# Antibody Fv variants against aq_532 of Aquifex aeolicus

The binder covered a helical surface of aq_532, an uncharacterized protein from Aquifex aeolicus. Lysines and arginines lay across this surface among small polar and hydrophobic side chains. All structures and binding changes described here were computed, and none was checked by experiment.

Target sequence: SDYLLRAESLFSQLKDANAKEETPYLYGKVKGYYEAIKLYAVEYKEDRIKTLFTLMSKNTKKAVRGAYTEREPLTELITFEPRVYFEEYCDGIMDECFYEKHYEKEKFIELVDYFSLKRRVEFLRNHEGKYCAPFDFGMAEALFNAVSLELMQEKPDEKVLIALREKLEPILVMAEEKLRYAMKKELPCYRNRLSEHIGYWKP

Starting Fv: VH: QVTLKESGPTLVKPTQTLTLTCTFSGFSLSTWGVGVAWIRQPPGKALEWLADIEWDDDEDYYPALKNRLTITKDTSKNQVVLTMTNMDPVDTATYYCARIEVYYDVQGPFDYWGQGTLVTVSS VL: EIVLTQSPDFQSVTPKEKVTITCRASQSIGNYIHWYQQKPDQYPKLLIKYASESTSGVPSRFSGSGSGTDFTLTINSLEAEDAATYYCQQSHYLPWTFGQGTKVEIK

Folding the sequences together gives this model.
Amino acid sequence: SDYLLRAESLFSQLKDANAKEETPYLYGKVKGYYEAIKLYAVEYKEDRIKTLFTLMSKNTKKAVRGAYTEREPLTELITFEPRVYFEEYCDGIMDECFYEKHYEKEKFIELVDYFSLKRRVEFLRNHEGKYCAPFDFGMAEALFNAVSLELMQEKPDEKVLIALREKLEPILVMAEEKLRYAMKKELPCYRNRLSEHIGYWKP
Amino acid sequence: QVTLKESGPTLVKPTQTLTLTCTFSGFSLSTWGVGVAWIRQPPGKALEWLADIEWDDDEDYYPALKNRLTITKDTSKNQVVLTMTNMDPVDTATYYCARIEVYYDVQGPFDYWGQGTLVTVSS
Amino acid sequence: EIVLTQSPDFQSVTPKEKVTITCRASQSIGNYIHWYQQKPDQYPKLLIKYASESTSGVPSRFSGSGSGTDFTLTINSLEAEDAATYYCQQSHYLPWTFGQGTKVEIK
């Protein structure tokens, strides 16, 4: 589709800027969005492709700018926040009432193990994943965002969710292993970030 | 129908701060991928991009002017505001606001422009 | 910063003749170049986007071509209302930049 051709043009910008080396987190994120777009192109879902392309183009712009300015910010994390409701039921024998917690779209949440994915991505994000596993973390974050966006649809596509999860899992595992190793060995990517937060305070 | 209109003072003294407001209709900055930019044109000269702001509050500025520019938005009012400090006679120009929205590409062209407002900087 | 150099700076052209305007980028910008028309005392109007794509409502006599560093805007048969200044603009690398402009007049 036209969006796949435009996506290739964005990769040309990344190549010209040496983004894979200069801004590996954002490069990974753009790559993750591209992989999600390819999945949607097979399913012919243009509206979902448009949303993902906006995110792809935005992260490309930031990667190119970051390569020039030697700065690489964290970018968007998109989380699906399902509504919670409670079903009341009562035990007639004991005359007691209980509440059972339910989520909207519960079967889709369970299909991809969404809350686990969310915790794992948030852990990487909050513990120097960008510095210790930039490419893998960026790509995992983008694919996670694609999962969140699909869950936000009125009628989520199970086939797409499964495909996204299957692509996301090995990348997420790799990022987690790299971070865990860096933390255990106190590699510069992790250790230096701790010292950067020990700043000067001047009254 | 998409429209944009610039408003603000037409005469500013050197060293003063210029504040320009872009009021638009026919679209919202709550729409994904949409942005609004400020571009100026000194009399008889080429167009110069100054800054833009996107639906998600991301901002970019022309580097040489970054310390003098601030762009903000009020999505509920469909307004974007440009503030430029320490005005100088060389800043005399027509100031335009314009929309970025083609193909949901944040690096897209400026597809709709306001009529522009001439700002003269002189004592 | 990417510099866009247009050629020529000025053209005076007989009606119905072909107009060719070039834009040269100081480095490769893929197809992230756009063309604008600005008539006297008016705001710019987008004509051509992404090097060669026409904008809705733009007459078919306007076309764009090129990639990389060399781009061309062509008016196949100049009309009186086409007298204007034409600008190229890149959105490949920040900051976004414009060419110096090419003024086209009717001879």

Numbering is sequential along each chain and follows no antibody scheme. Binder residues carry the prefix VH or VL, and residues without a prefix belong to the target. Each design was made from the current lead, initially the starting Fv, and compared with it.

## VH p.Trp32Leu + p.Glu54Asp

VH p.Trp32Leu + p.Glu54Asp was predicted to leave binding about the same and was not retained. In CDR-H1, VH Trp32 had rested against Thr51 and Leu55, whereas leucine reached only Thr51. In CDR-H2, VH Glu54 had formed salt bridges with Lys58 and Lys61, and the shorter aspartate kept only the first. The lost contacts were apparently dispensable in this combination.

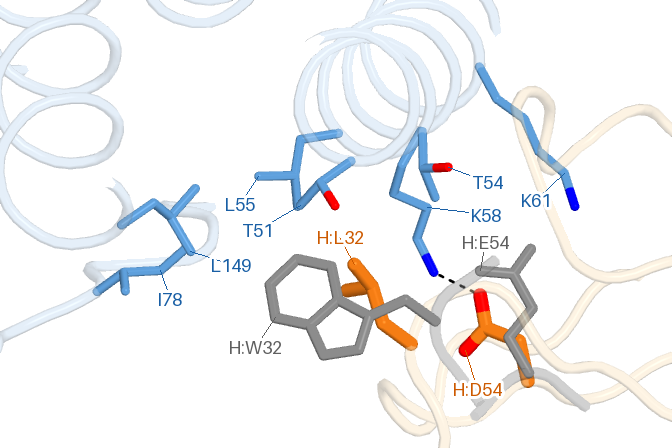
VH p.Trp32Leu + p.Glu54Asp near Thr51, Leu55, Lys58 and Lys61, with old side chains gray, new ones orange and target residues blue. In every panel, a dashed line is a polar contact in that particular model; the text counts only contacts that most of the models share.

## VH p.Trp32Phe + p.Glu54Tyr

The design with VH p.Trp32Phe + p.Glu54Tyr was predicted to bind more tightly and became the current lead. VH Phe32 kept the contacts with Thr51 and Leu55 and added Thr54. VH Tyr54 gave up both salt bridges and only grazed Lys61. The smaller ring may have fitted the threonine and leucine patch better, although neither mutation was tested alone.

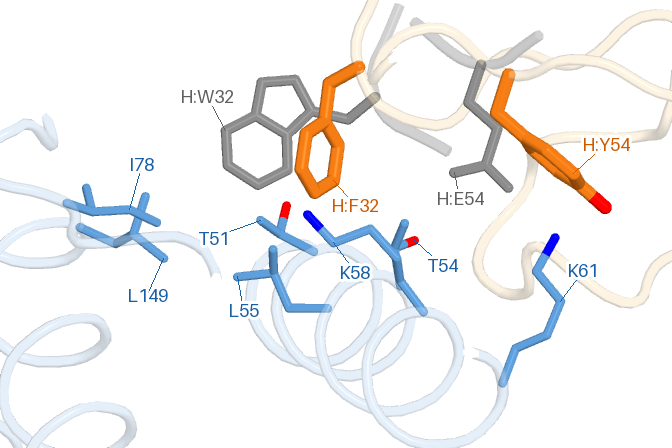
VH p.Trp32Phe + p.Glu54Tyr with Thr51, Thr54, Leu55, Lys58 and Lys61.

## VH p.Asp56Ser

VH p.Asp56Ser was predicted to weaken binding greatly and was dropped. VH Asp56 in CDR-H2 had paired with Lys58 and Lys62. The variant could not be placed reliably on the target, so its contacts were unknown. Losing a negative charge beside two lysines was the likely cause.

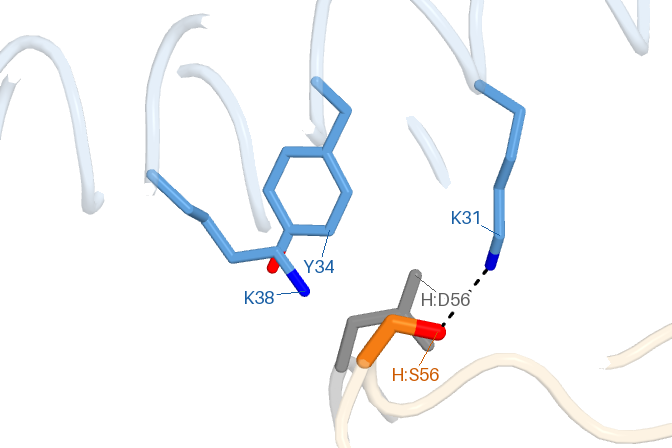
VH p.Asp56Ser with Lys31, Tyr34 and Lys38, the old binder superimposed on the new pose.

## VL p.His92Trp

For VL p.His92Trp, the predicted effect was negative, and the current lead stood. VL His92 in CDR-L3 had lain against Gln13. Tryptophan spread across Ser9, Ser12 and Gln13 and added a backbone hydrogen bond to Gln13. Elsewhere, VH Trp55 lost contact with Lys58, and the CDR-H2 salt bridges were rearranged. The bulky indole may have gained local contact at the expense of the overall fit.

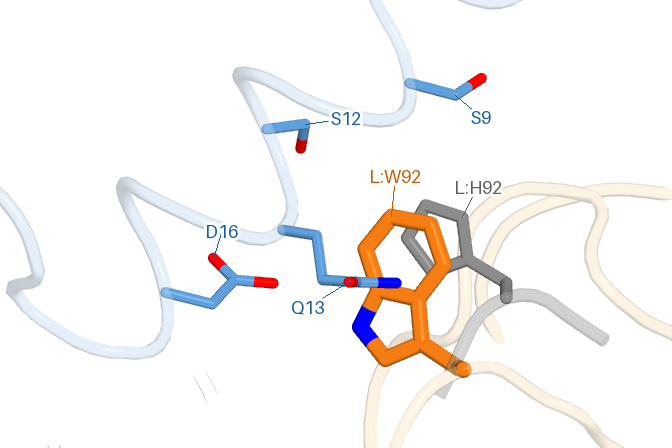
VL p.His92Trp beside Ser9, Ser12, Gln13 and Asp16.

## VH p.Tyr54Glu + p.Asp58Asn

VH p.Tyr54Glu + p.Asp58Asn was predicted to impair binding severely and was set aside. VH Tyr54 had only brushed Lys61, but VH Asp58 in CDR-H2 had formed salt bridges with Lys61 and Arg65 and touched Lys62. No dependable model of the new complex emerged. Because the starting Fv had accommodated VH Glu54, neutralizing VH Asp58 was the likelier cause, though this was not isolated.

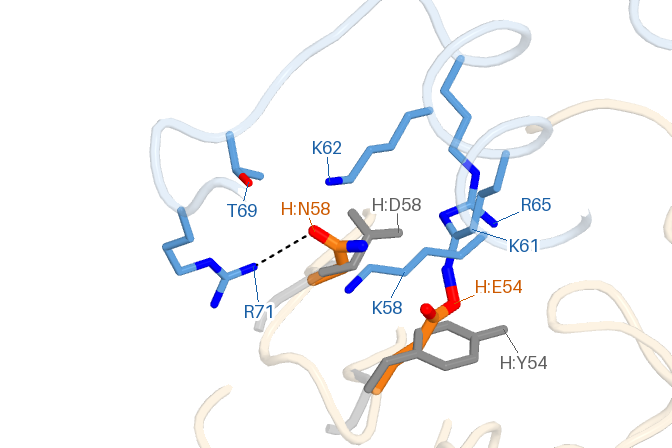
VH p.Tyr54Glu + p.Asp58Asn near Lys58, Lys61, Lys62 and Arg65.

## VH p.Tyr54Glu + VL p.Tyr93Asp

With VH p.Tyr54Glu + VL p.Tyr93Asp, the Fv was predicted to bind far more weakly, so neither mutation was kept. In CDR-L3, VL Tyr93 had contacted Gln13 and Asp16, hydrogen bonding to the latter. Aspartate would remove that ring and could be repelled by Asp16. The variant's binding mode was uncertain, however, and the change at VH Tyr54 near Lys61 may have contributed.

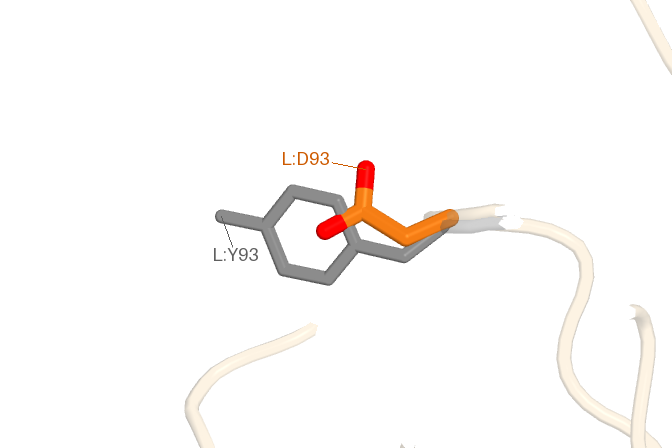
VL p.Tyr93Asp with the old binder overlaid on the new pose and no target residue near enough to draw.

## VL p.His92Tyr

VL p.His92Tyr was predicted to strengthen binding greatly, and this design became the current lead. Tyrosine kept the histidine's contact with Gln13 and added hydrogen bonds to Asp16 and the Gln13 backbone. Neighboring VL Tyr93 lost its hydrogen bond to Asp16 but gained one to the Gln13 backbone, along with contact with Val64. Since tryptophan had been unfavorable here, the benefit probably came from a well-placed hydroxyl rather than from ring size.

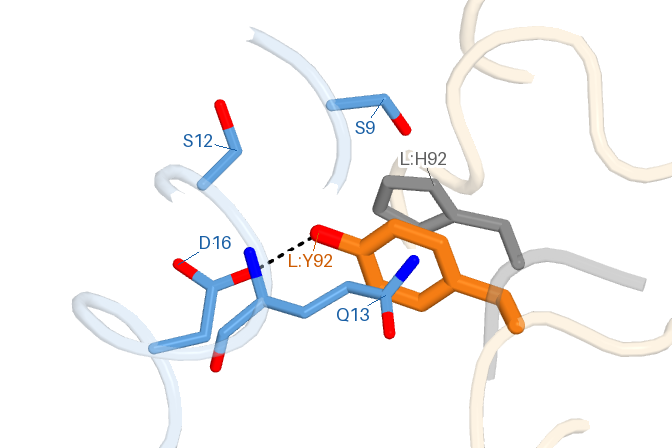
VL p.His92Tyr beside Ser9, Ser12, Gln13 and Asp16.

## VH p.Phe32Met + p.Tyr104Phe

The predicted effect of VH p.Phe32Met + p.Tyr104Phe was strongly negative, and the pair was discarded. VH Phe32 had covered Thr51, Thr54 and Leu55, while VH Tyr104 in CDR-H3 had sat against Tyr3, Arg6, Lys50 and Phe53. The new interface could not be modelled with confidence. Exchanging a rigid ring for a flexible chain, removing a hydroxyl, or both could have been responsible.

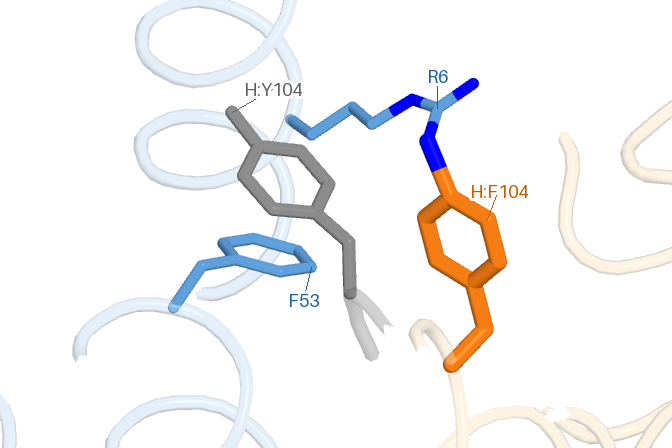
VH p.Tyr104Phe with Arg6 and Phe53, the old binder superimposed on the new pose.

## VH p.Asp105Tyr

VH p.Asp105Tyr was predicted to weaken binding sharply and was not carried forward. VH Asp105 in CDR-H3 had touched Phe53, and the variant found no well-defined position on the target. A large ring may have crowded the loop, or the negative charge may have mattered on this basic surface.

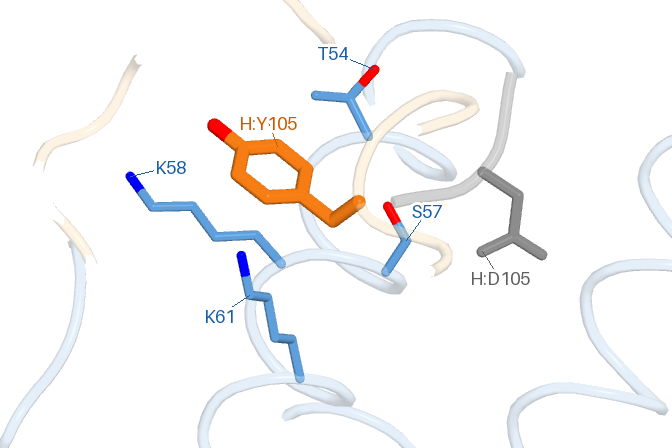
VH p.Asp105Tyr with Thr54, Ser57, Lys58 and Lys61, the old binder overlaid on the new pose.

## VH p.Val102Ala + p.Val106Ala

VH p.Val102Ala + p.Val106Ala was predicted to improve binding, and both mutations joined the current lead. These CDR-H3 positions kept their contacts: VH Ala102 skimmed Thr54, and VH Ala106 lay against Ser57 and Lys58 with a backbone hydrogen bond to Ser57. Elsewhere, VH Trp55 gained contact with Thr54 and VH Tyr104 a hydrogen bond to Asp2, while VH Asp105 lost contact with Phe53. Smaller side chains may have let the loops settle more favorably, but the two contributions could not be separated.

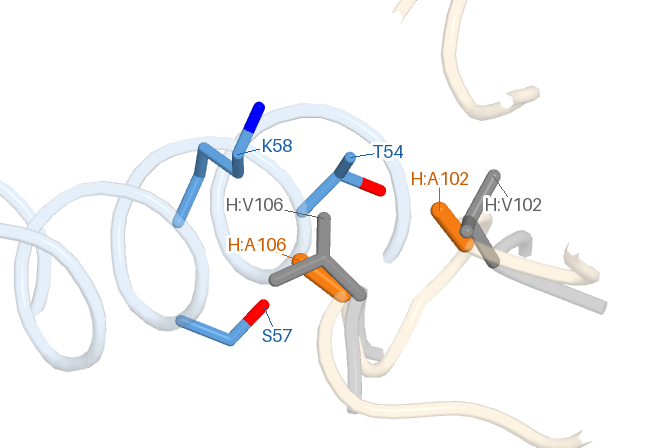
VH p.Val102Ala + p.Val106Ala near Thr54, Ser57 and Lys58.

## VH p.Tyr54Asp + p.Ala102His

The design with VH p.Tyr54Asp + p.Ala102His was predicted to bind much more weakly and was dropped. VH Tyr54 had by then come to rest against Lys58. Aspartate formed a salt bridge with that lysine instead, but VH Asp58 lost its own bridge to Lys58, and VH Asp56 lost the one to Lys62. VH His102, like alanine, scarcely reached Thr54. The added acid may have competed with its neighbors, or histidine may have disturbed CDR-H3.

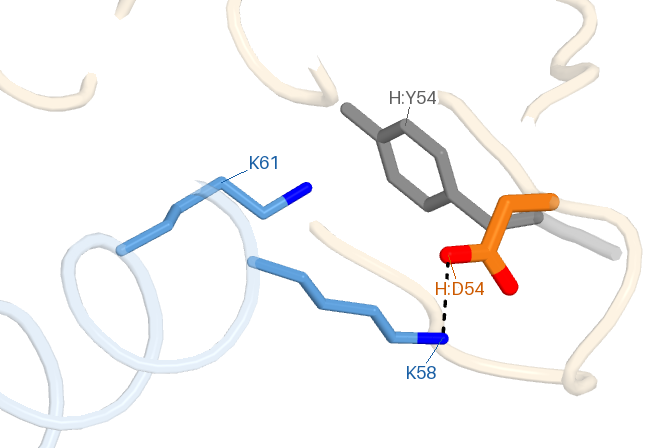
VH p.Tyr54Asp with Lys58 and Lys61.

## VH p.Asp56Thr + p.Ala106Val

VH p.Asp56Thr + p.Ala106Val was predicted to impair binding greatly, leaving the current lead unchanged. VH Asp56 had bridged Lys58 and Lys62, and VH Ala106 had contacted Ser57 and Lys58. The variant yielded no trustworthy complex. Earlier leads had accommodated VH Val106, so the lost charge was the more plausible cause, consistent with VH p.Asp56Ser.

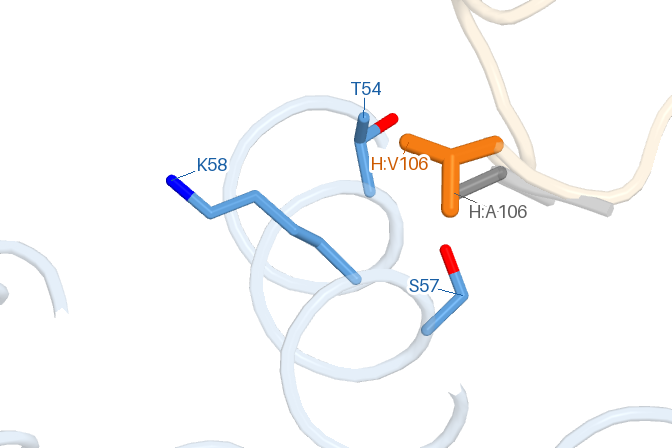
VH p.Ala106Val near Thr54, Ser57 and Lys58.

## VH p.Phe32Ile + p.Trp55Lys

For VH p.Phe32Ile + p.Trp55Lys, the predicted effect was large and negative, and neither was retained. Isoleucine kept only Leu55 of the phenylalanine's partners. VH Trp55 in CDR-H2 had leaned on Thr54 and Lys58, whereas lysine made no stable contact. Reduced aromatic packing and a positive charge facing the target's lysines could both have contributed.

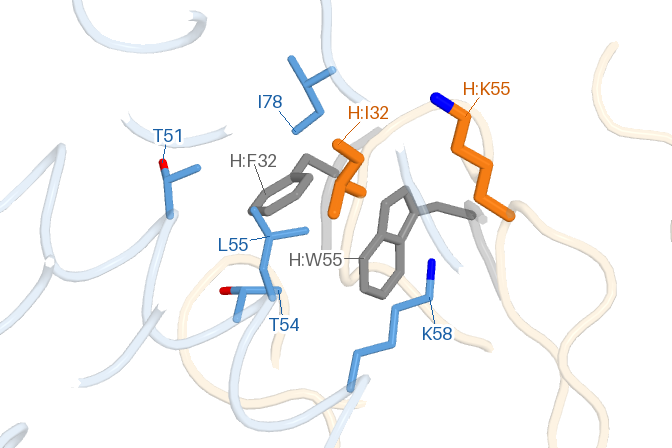
VH p.Phe32Ile + p.Trp55Lys with Thr51, Thr54, Leu55 and Lys58.

## VH p.Asp105Thr

VH p.Asp105Thr was predicted to weaken binding greatly and was not kept. The aspartate had made only marginal contact with Arg6 and Ser57. Threonine touched Phe53, hydrogen bonded to Ser57 and made a backbone hydrogen bond to Thr54, but VH Tyr54 and VH Trp55 lost their packing against the target. Together with the tyrosine variant, this suggested that aspartate contributed through charge or loop shape, since its direct contacts did not explain the result.

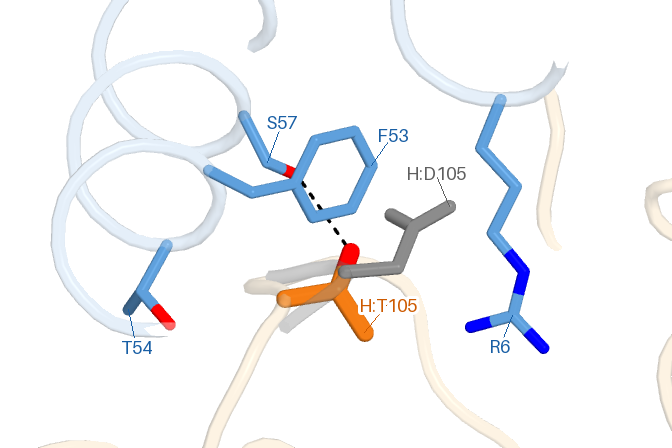
VH p.Asp105Thr near Arg6, Phe53, Thr54 and Ser57.

## Final design and interface preferences

The best design carried VH p.Trp32Phe + p.Glu54Tyr + p.Val102Ala + p.Val106Ala and VL p.His92Tyr. It was predicted to bind far more tightly than the starting Fv, and its interface was modelled with confidence.

Final sequence: VH: QVTLKESGPTLVKPTQTLTLTCTFSGFSLSTFGVGVAWIRQPPGKALEWLADIYWDDDEDYYPALKNRLTITKDTSKNQVVLTMTNMDPVDTATYYCARIEAYYDAQGPFDYWGQGTLVTVSS VL: EIVLTQSPDFQSVTPKEKVTITCRASQSIGNYIHWYQQKPDQYPKLLIKYASESTSGVPSRFSGSGSGTDFTLTINSLEAEDAATYYCQQSYYLPWTFGQGTKVEIK

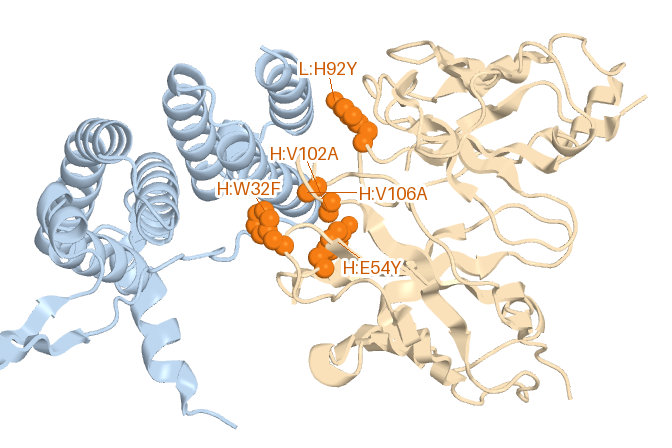
The final complex, with the target pale blue, the binder pale orange and side chains that differ from the start as orange spheres.

The predictions favored an acidic CDR-H2, with VH Asp56, VH Asp58 and VH Asp60 facing Lys58, Lys61, Lys62 and Arg65. Beside these acids, the rings of VH Phe32, VH Tyr54 and VH Trp55 covered Thr51, Thr54, Leu55 and Lys58. The preferred CDR-H3 combined small side chains at VH 102 and VH 106 with VH Asp105, and set VH Tyr104 against Arg6, Lys50 and Phe53. In CDR-L3, VL Tyr92 and VL Tyr93 supplied packing and hydrogen bonds around Gln13 and Asp16.

Single mutations argued against replacing VH Asp56 or VH Asp105 and against tryptophan at VL 92. Less directly, paired mutations argued against neutralizing VH Asp58, placing lysine at VH 55 or placing an acid at VL 93. Extra contacts at one position did not improve predicted binding when the CDR-H2 rings lost their packing in exchange.